The target is the carrier domain of 6-methylsalicylic acid synthase from Penicillium terrestre.

Target sequence: EYVLVVVKKCVSTTLSIPEDEVDETVALPEMGMDSVMTVNFRMSLQQTLTVSVGPTLVWKYPTVHHLVEYFCQVL

The binder is a 92-residue minibinder that starts as: SLISPEDAVRAFARLVSEDGEDADDESFVVERDGRRLTAFEALLDLTRAPPSEEWRRIVRALKRYAEEHPPKSEVGREIARQFLSDYERRLQ

This is the structural model for those sequences.
């Protein structure tokens, strides 16, 4: 639950869209996240969740749903 | 200055062939201006560089490599598609 809120907020901030427009099932690149934006998104997640994640996270877990599942397992 | 086309291809190949894993294989790939760049950093620098003839030469080399050596994994293919798409957008 907390993880979901955090991930959606980071996506919202990175893409500059409202949180309620973040579709949990749509791939982040399809919502407009390019390679440069993934750097900002990863840094935001690392800071907020106090975790270290690899630079290719977005391609391994391309939707909010996948990311939430991942972080729920490692946190 | 930009990295060589050969170094760019090496970085690209490393990033896409290992399914984009970074934690177990963060060896430096290229050295530039006294800095060591990972494969990801090298490719990211190309998305930020001004488009020059040197840059275009590198992008053509990457496109040729991707056509001749398609990534084996779906994650590798997605990474390749994203970076090549980002470069193509710069040409437009």
């Amino acid at each position: 639950e907390y993880v979901l809120v955090v991930v959606k907020k980071c996506v919202s901030t990175t893409l500059s869209i409202p949180e309620d427009e973040v579709d949990e099932t749509v791939a982040l690149p399809e919502m407009g996240m390019d390679s440069v934006m993934t750097v900002n998104f990863r840094m935001s997640l690392q800071q907020t969740l106090t975790v270290s994640v690899g630079p290719t996270l977005v391609w391994k877990y391309p939707t909010v749903h996948h990311l939430v599942e991942y972080f729920c397992q490692v946190l | 200055s930009l990295i060589s086309p050969e170094d760019a291809v090496r970085a690209f190949a490393r990033l896409v062939s290992e399914d984009g894993e970074d934690a177990d294989d963060e060896s430096f790939v290229v050295e530039r201006d006294g800095r060591r760049l990972t494969a990801f950093e090298a490719l990211l620098d190309l998305t930020r560089a001004p488009p020059s003839e040197e840059w275009r030469r590198i992008v053509r080399a990457l496109k040729r490599y991707a056509e001749e050596h398609p990534p084996k994994s779906e994650v590798g293919r997605e990474i390749a598609r994203q970076f090549l798409s980002d470069y193509e957008r710069r040409l437009q």

The site spans two stretches of the target. One runs from the loop residue D34 into a helix bearing S35, V36, V39 and R42, and the other includes P55, T56, W59, K60 and P62. The binder faces them mainly with its second and fourth helices. All structures and binding effects described here are computed predictions, with no measurement behind them. Each design makes one edit to the parent sequence, meaning the best design so far.

What happens with D86S, in the binder's fourth helix?

Prediction: The design comes out behind. In the parent sequence, D86 hydrogen-bonds to both the side chain and the backbone of target S35. Serine is shorter and uncharged, so it probably cannot replace those bonds, and the variant cannot be placed reliably on the target.

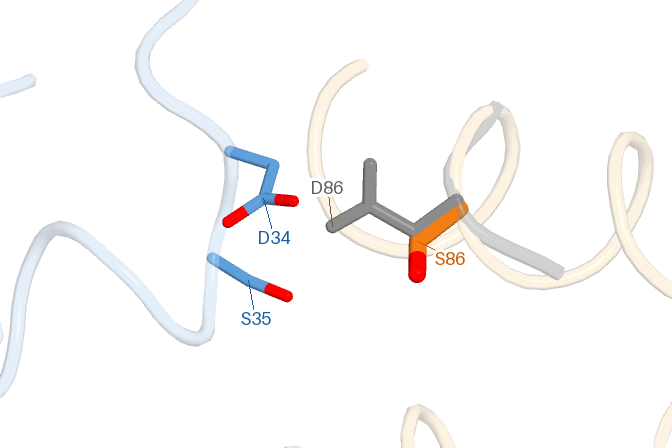
D86S laid onto the parent's pose, with the old side chain in gray, the new one in orange and target D34 and S35 in blue. The close-ups each come from a single predicted structure, whose polar contacts are dashed; the text follows the consensus of the predictions, so the two can differ.

How does E78R, a charge reversal in the same helix, fare?

Prediction: The modelled interface improves greatly, and the edit is carried forward. Glutamate only grazes target W59, whereas arginine hydrogen-bonds to its backbone and lies against both W59 and P62. A long side chain ending in hydrogen-bond donors seems well suited here. Binder T47 also gains contact with target V36, and binder Q82 with S35.

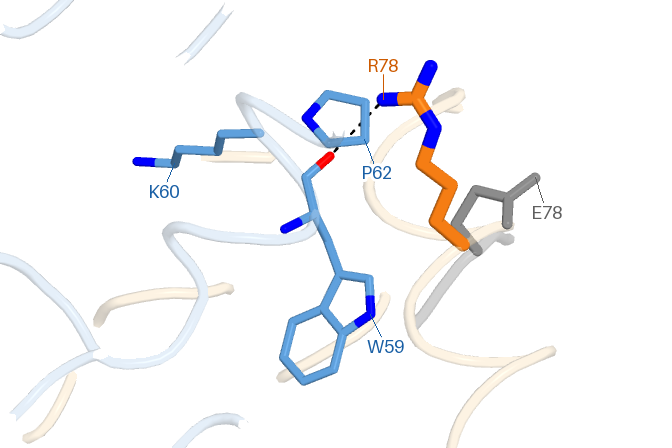
E78R beside target W59, K60 and P62.

What if Q82F puts an aromatic ring one turn further along?

Prediction: A large predicted loss follows. The ring keeps glutamine's contacts with target D34, S35 and W59 and adds P29. However, binder D86 loses its hydrogen bonds to S35, and T47 its contact with V36. Accommodating the ring apparently costs more than the added packing repays.

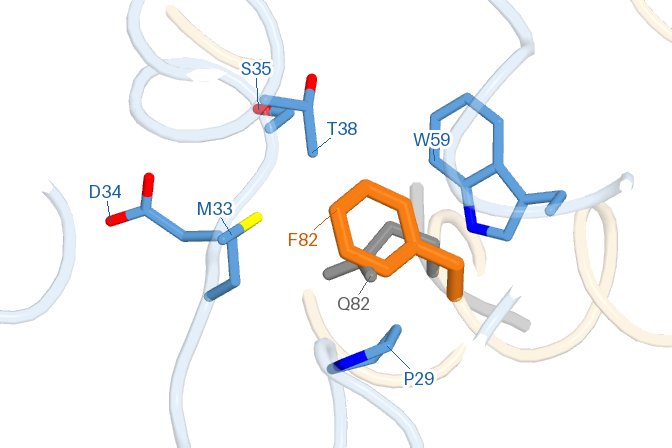
Q82F among target P29, M33, D34, S35, T38 and W59.

What comes of exchanging rings in the fourth helix with F83H?

Prediction: The edit is expected to hurt. Histidine touches target S35 and W59 as phenylalanine does, but binder L44 and Q82 both lose contact with S35. The smaller, more polar ring may support the surrounding packing less well.

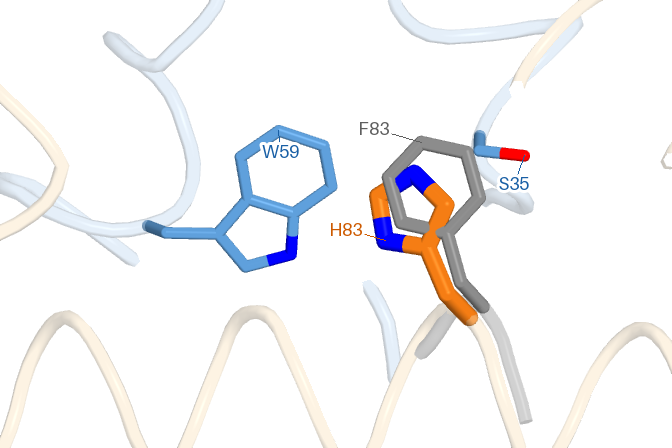
F83H next to target S35 and W59.

And F83D, at the same position?

Prediction: The modelled interface deteriorates sharply. No dependable bound arrangement emerges. A likely reason is that a short, charged side chain cannot cover target S35 and W59 as the ring does, and is costly to bury.

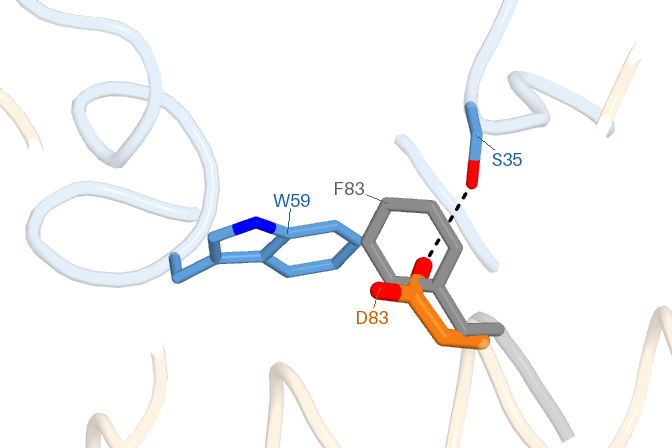
F83D with target S35 and W59.

What does E26F do in a binder loop?

Prediction: The design comes out about level with the parent sequence, which is retained. Neither side chain holds a lasting contact with the target in this comparison, so the ring seems to have little to work with.

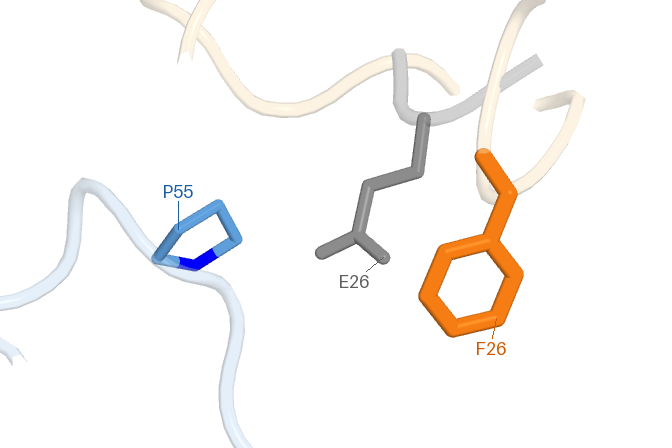
E26F near target P55.

How does the second helix respond to F40P?

Prediction: The design falls far behind. Binder F40 rests against target V39, P55 and W59, and with proline the binder's placement becomes uncertain. Proline both removes the ring and tends to disrupt helices, and either effect could contribute.

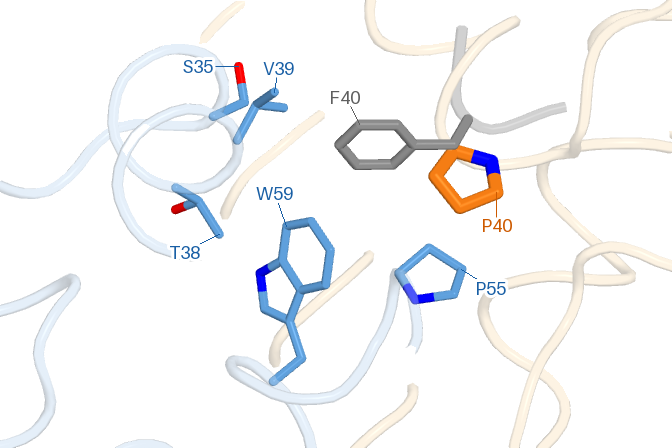
F40P facing target S35, T38, V39, P55 and W59.

What about enlarging a loop residue with A23Y?

Prediction: Predicted binding is essentially unchanged, and the edit is left out. Alanine just brushes target T56, while tyrosine settles against P55 and T56. The contacts do not explain why this extra packing brings no gain.

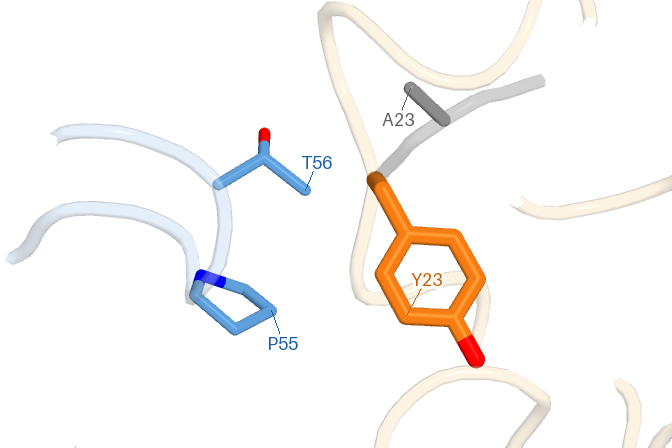
A23Y by target P55 and T56, with the parent laid onto the new pose.

What if F40L offers a different hydrophobic side chain in the second helix?

Prediction: The edit is predicted to impair binding. Where phenylalanine spans target V39, P55 and W59, leucine only skims P55. Since leucine suits helices well, the loss suggests that the ring's reach and shape matter in themselves.

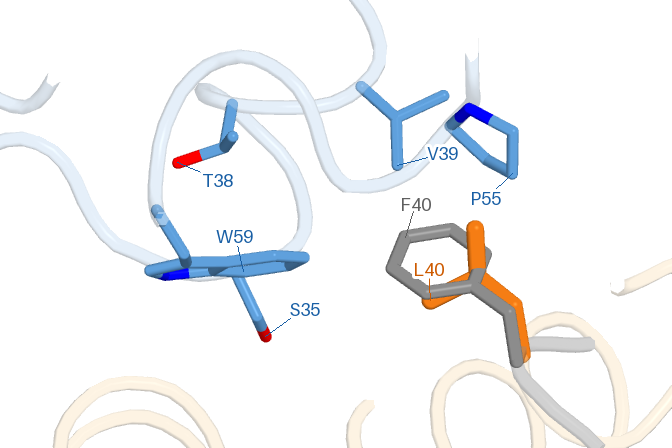
F40L opposite target S35, T38, V39, P55 and W59.

How does D86N, which keeps the size but removes the charge, compare?

Prediction: It comes out behind. Asparagine makes no persistent target contact, so the hydrogen bonds to S35 disappear. Binder Q82 gains a bond to the backbone of target M33 but leaves S35, and binder T47 leaves V36. Target S35 sits at the start of a helix, where exposed backbone NH groups often favor a carboxylate, which may explain the preference for aspartate.

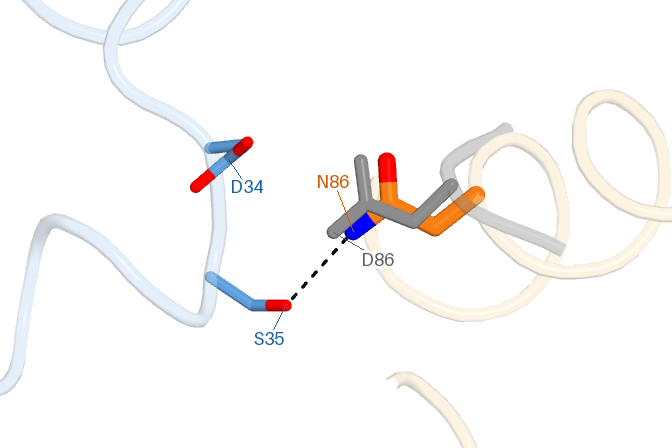
D86N beside target D34 and S35.

What does the bulkier D86Y do there?

Prediction: The predicted loss is large, and the binder finds no convincing position on the target. Tyrosine lacks the carboxylate that bonds to target S35 and is probably too big for that space.

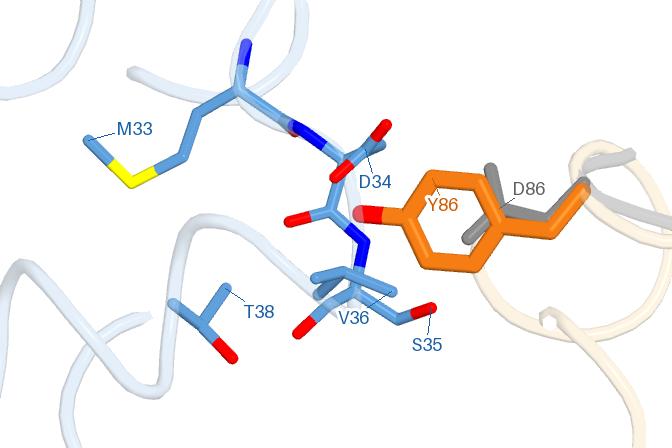
D86Y laid onto the parent's pose, with target M33, D34, S35, V36 and T38.

What follows from trimming a second-helix side chain with T47A?

Prediction: The edit is expected to help, and it joins E78R in the parent sequence. In this comparison threonine hydrogen-bonds to target S35 and leans on V36, while alanine hardly reaches either. Lost contacts do not account for a gain, though alanine's stronger preference for helices or reduced crowding might.

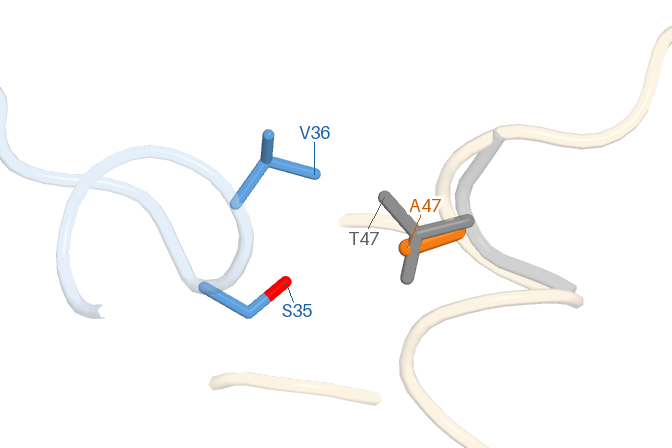
T47A next to target S35 and V36.

What is the effect of W55L, in the binder's third helix?

Prediction: The design comes out ahead and becomes the parent sequence. Neither tryptophan nor leucine is in regular contact with the target, so any benefit is presumably indirect, perhaps through the way the binder's own helices fit together.

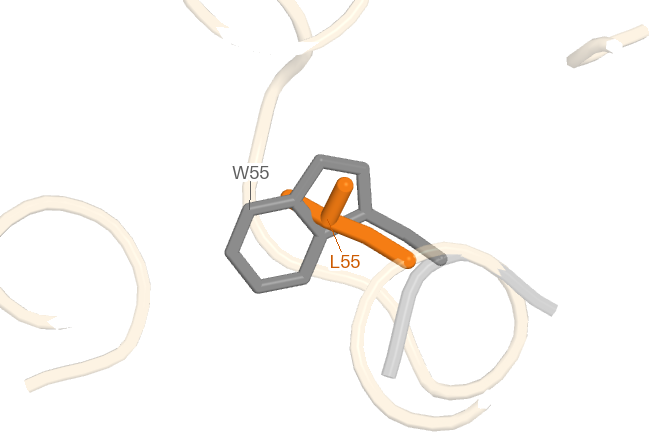
W55L, with no target residue close enough to be drawn.

What if D86I places a branched hydrocarbon in the fourth helix?

Prediction: The modelled interface deteriorates badly. The edit removes a negative charge near target D34, but also the bonds to S35, and the binder shifts so that isoleucine meets target E30. Binder L15 picks up target W59, and binder D22 picks up G54 and T56. These contacts apparently cannot compensate, as binder F40 also loses V39 and P55, and L44 loses V36.

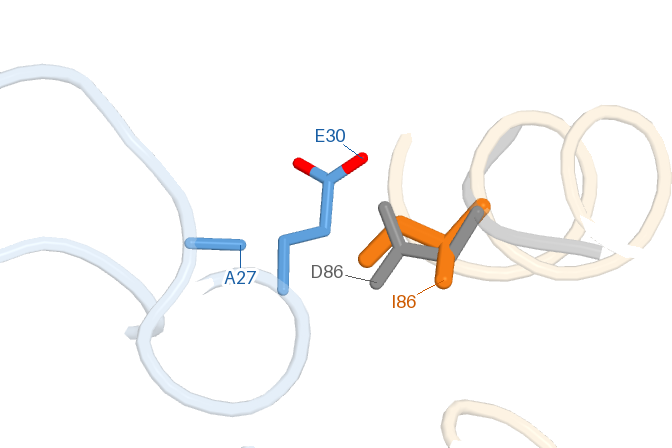
D86I near target A27 and E30, with the parent laid onto the new pose.

How does F83V, smaller but still nonpolar, perform?

Prediction: It is expected to hurt a great deal. Valine fails to maintain phenylalanine's contacts with target S35 and W59. Binder L44 also loses S35, and Q82 loses D34 and S35. Together with the histidine and aspartate designs, this suggests that the position needs a large, nonpolar ring.

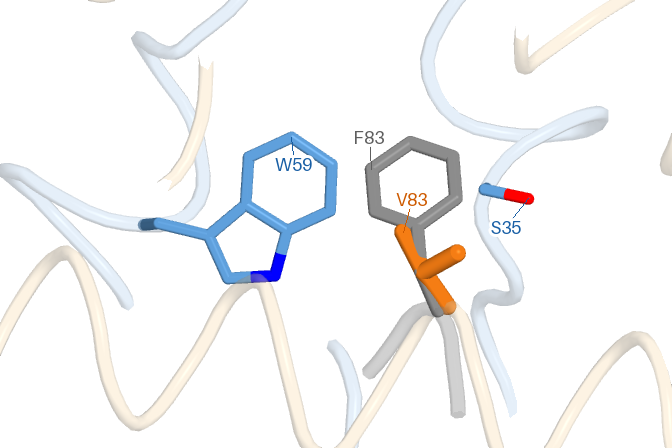
F83V alongside target S35 and W59.

Back in the loop, what does E26L change?

Prediction: There is no clear gain or loss, so glutamate stays. In the current parent sequence, E26 forms a salt bridge with target R42, which leucine trades for contact with P55. The two interactions may be of similar, modest worth.

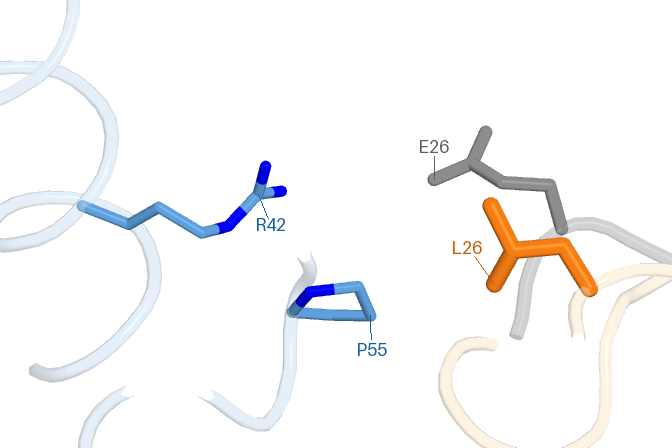
E26L with target R42 and P55.

What about D22I, in the same loop?

Prediction: The design roughly ties with the parent sequence and is not adopted. Neither aspartate nor isoleucine consistently engages the target, which fits the lack of effect.

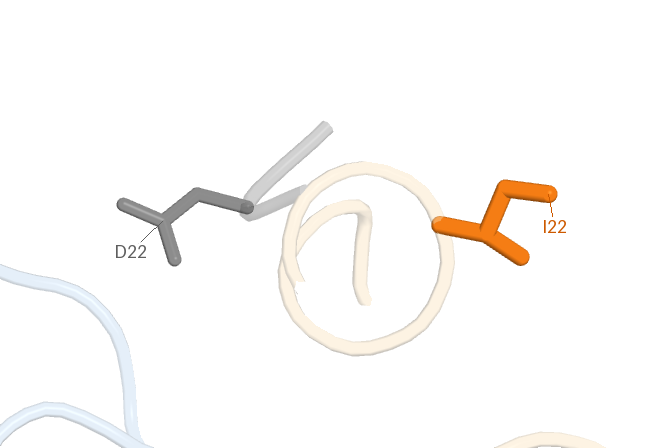
D22I with the parent laid onto the new pose and no target residue near enough to draw.

What happens when D25P restricts that loop's backbone?

Prediction: Modelled binding stays about the same, and the parent sequence stands. Neither residue has a stable target partner. Binder Q82 gains contact with target P29, with no evident benefit.

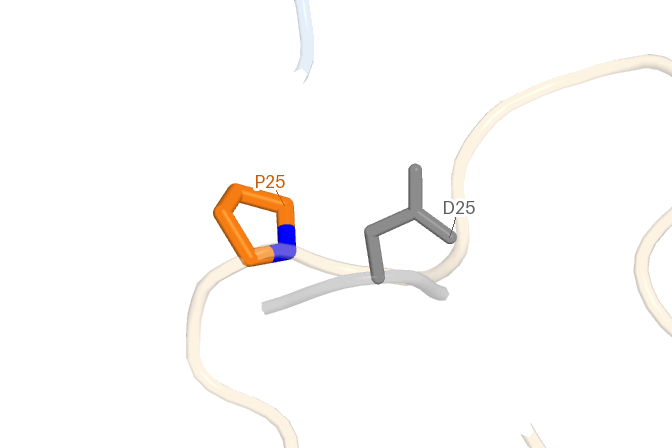
D25P with the parent overlaid on the new pose and no target residue within drawing range.

How does V75I, which adds one carbon in the fourth helix, turn out?

Prediction: The edit is about neutral, and valine is kept. Both side chains sit against target W59 and K60, so the extra carbon seems to be tolerated without reaching anything new.

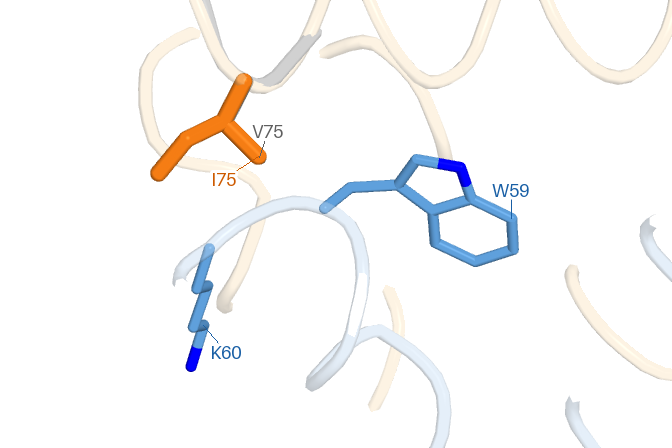
V75I against target W59 and K60.

The best design overall is E78R+T47A+W55L, which comes out far ahead of the start in the prediction and has a confidently modelled interface.

Its sequence: SLISPEDAVRAFARLVSEDGEDADDESFVVERDGRRLTAFEALLDLARAPPSEELRRIVRALKRYAEEHPPKSEVGRRIARQFLSDYERRLQ

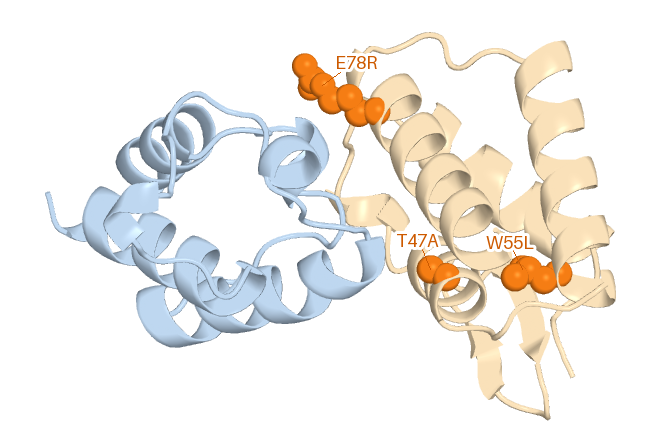
The whole final complex, with the target in pale blue, the binder in pale orange and the side chains that differ from the start as orange spheres.

The predictions favor a binder that surrounds target W59 and hydrogen-bonds to target S35. Around W59, they favor phenylalanine at binder positions 40 and 83 and arginine at 78, which also reaches the target backbone and P62. Valine or isoleucine serves at 75, and the unedited L44 and I79 supply further hydrophobic contact. At S35, aspartate at binder position 86 beats every replacement tried despite lying near target D34, which forms a salt bridge with binder R89. Glutamine is preferred to phenylalanine at 82, alanine to threonine at 47, and, away from the interface, leucine to tryptophan at 55.

The edits to avoid are those that shrink the rings at 40 or 83, make 83 polar, remove the carboxylate at 86, or disturb its bonds with a bulky neighbor at 82. The loop edits at binder positions 22, 23, 25 and 26 make little predicted difference, even when they add a contact.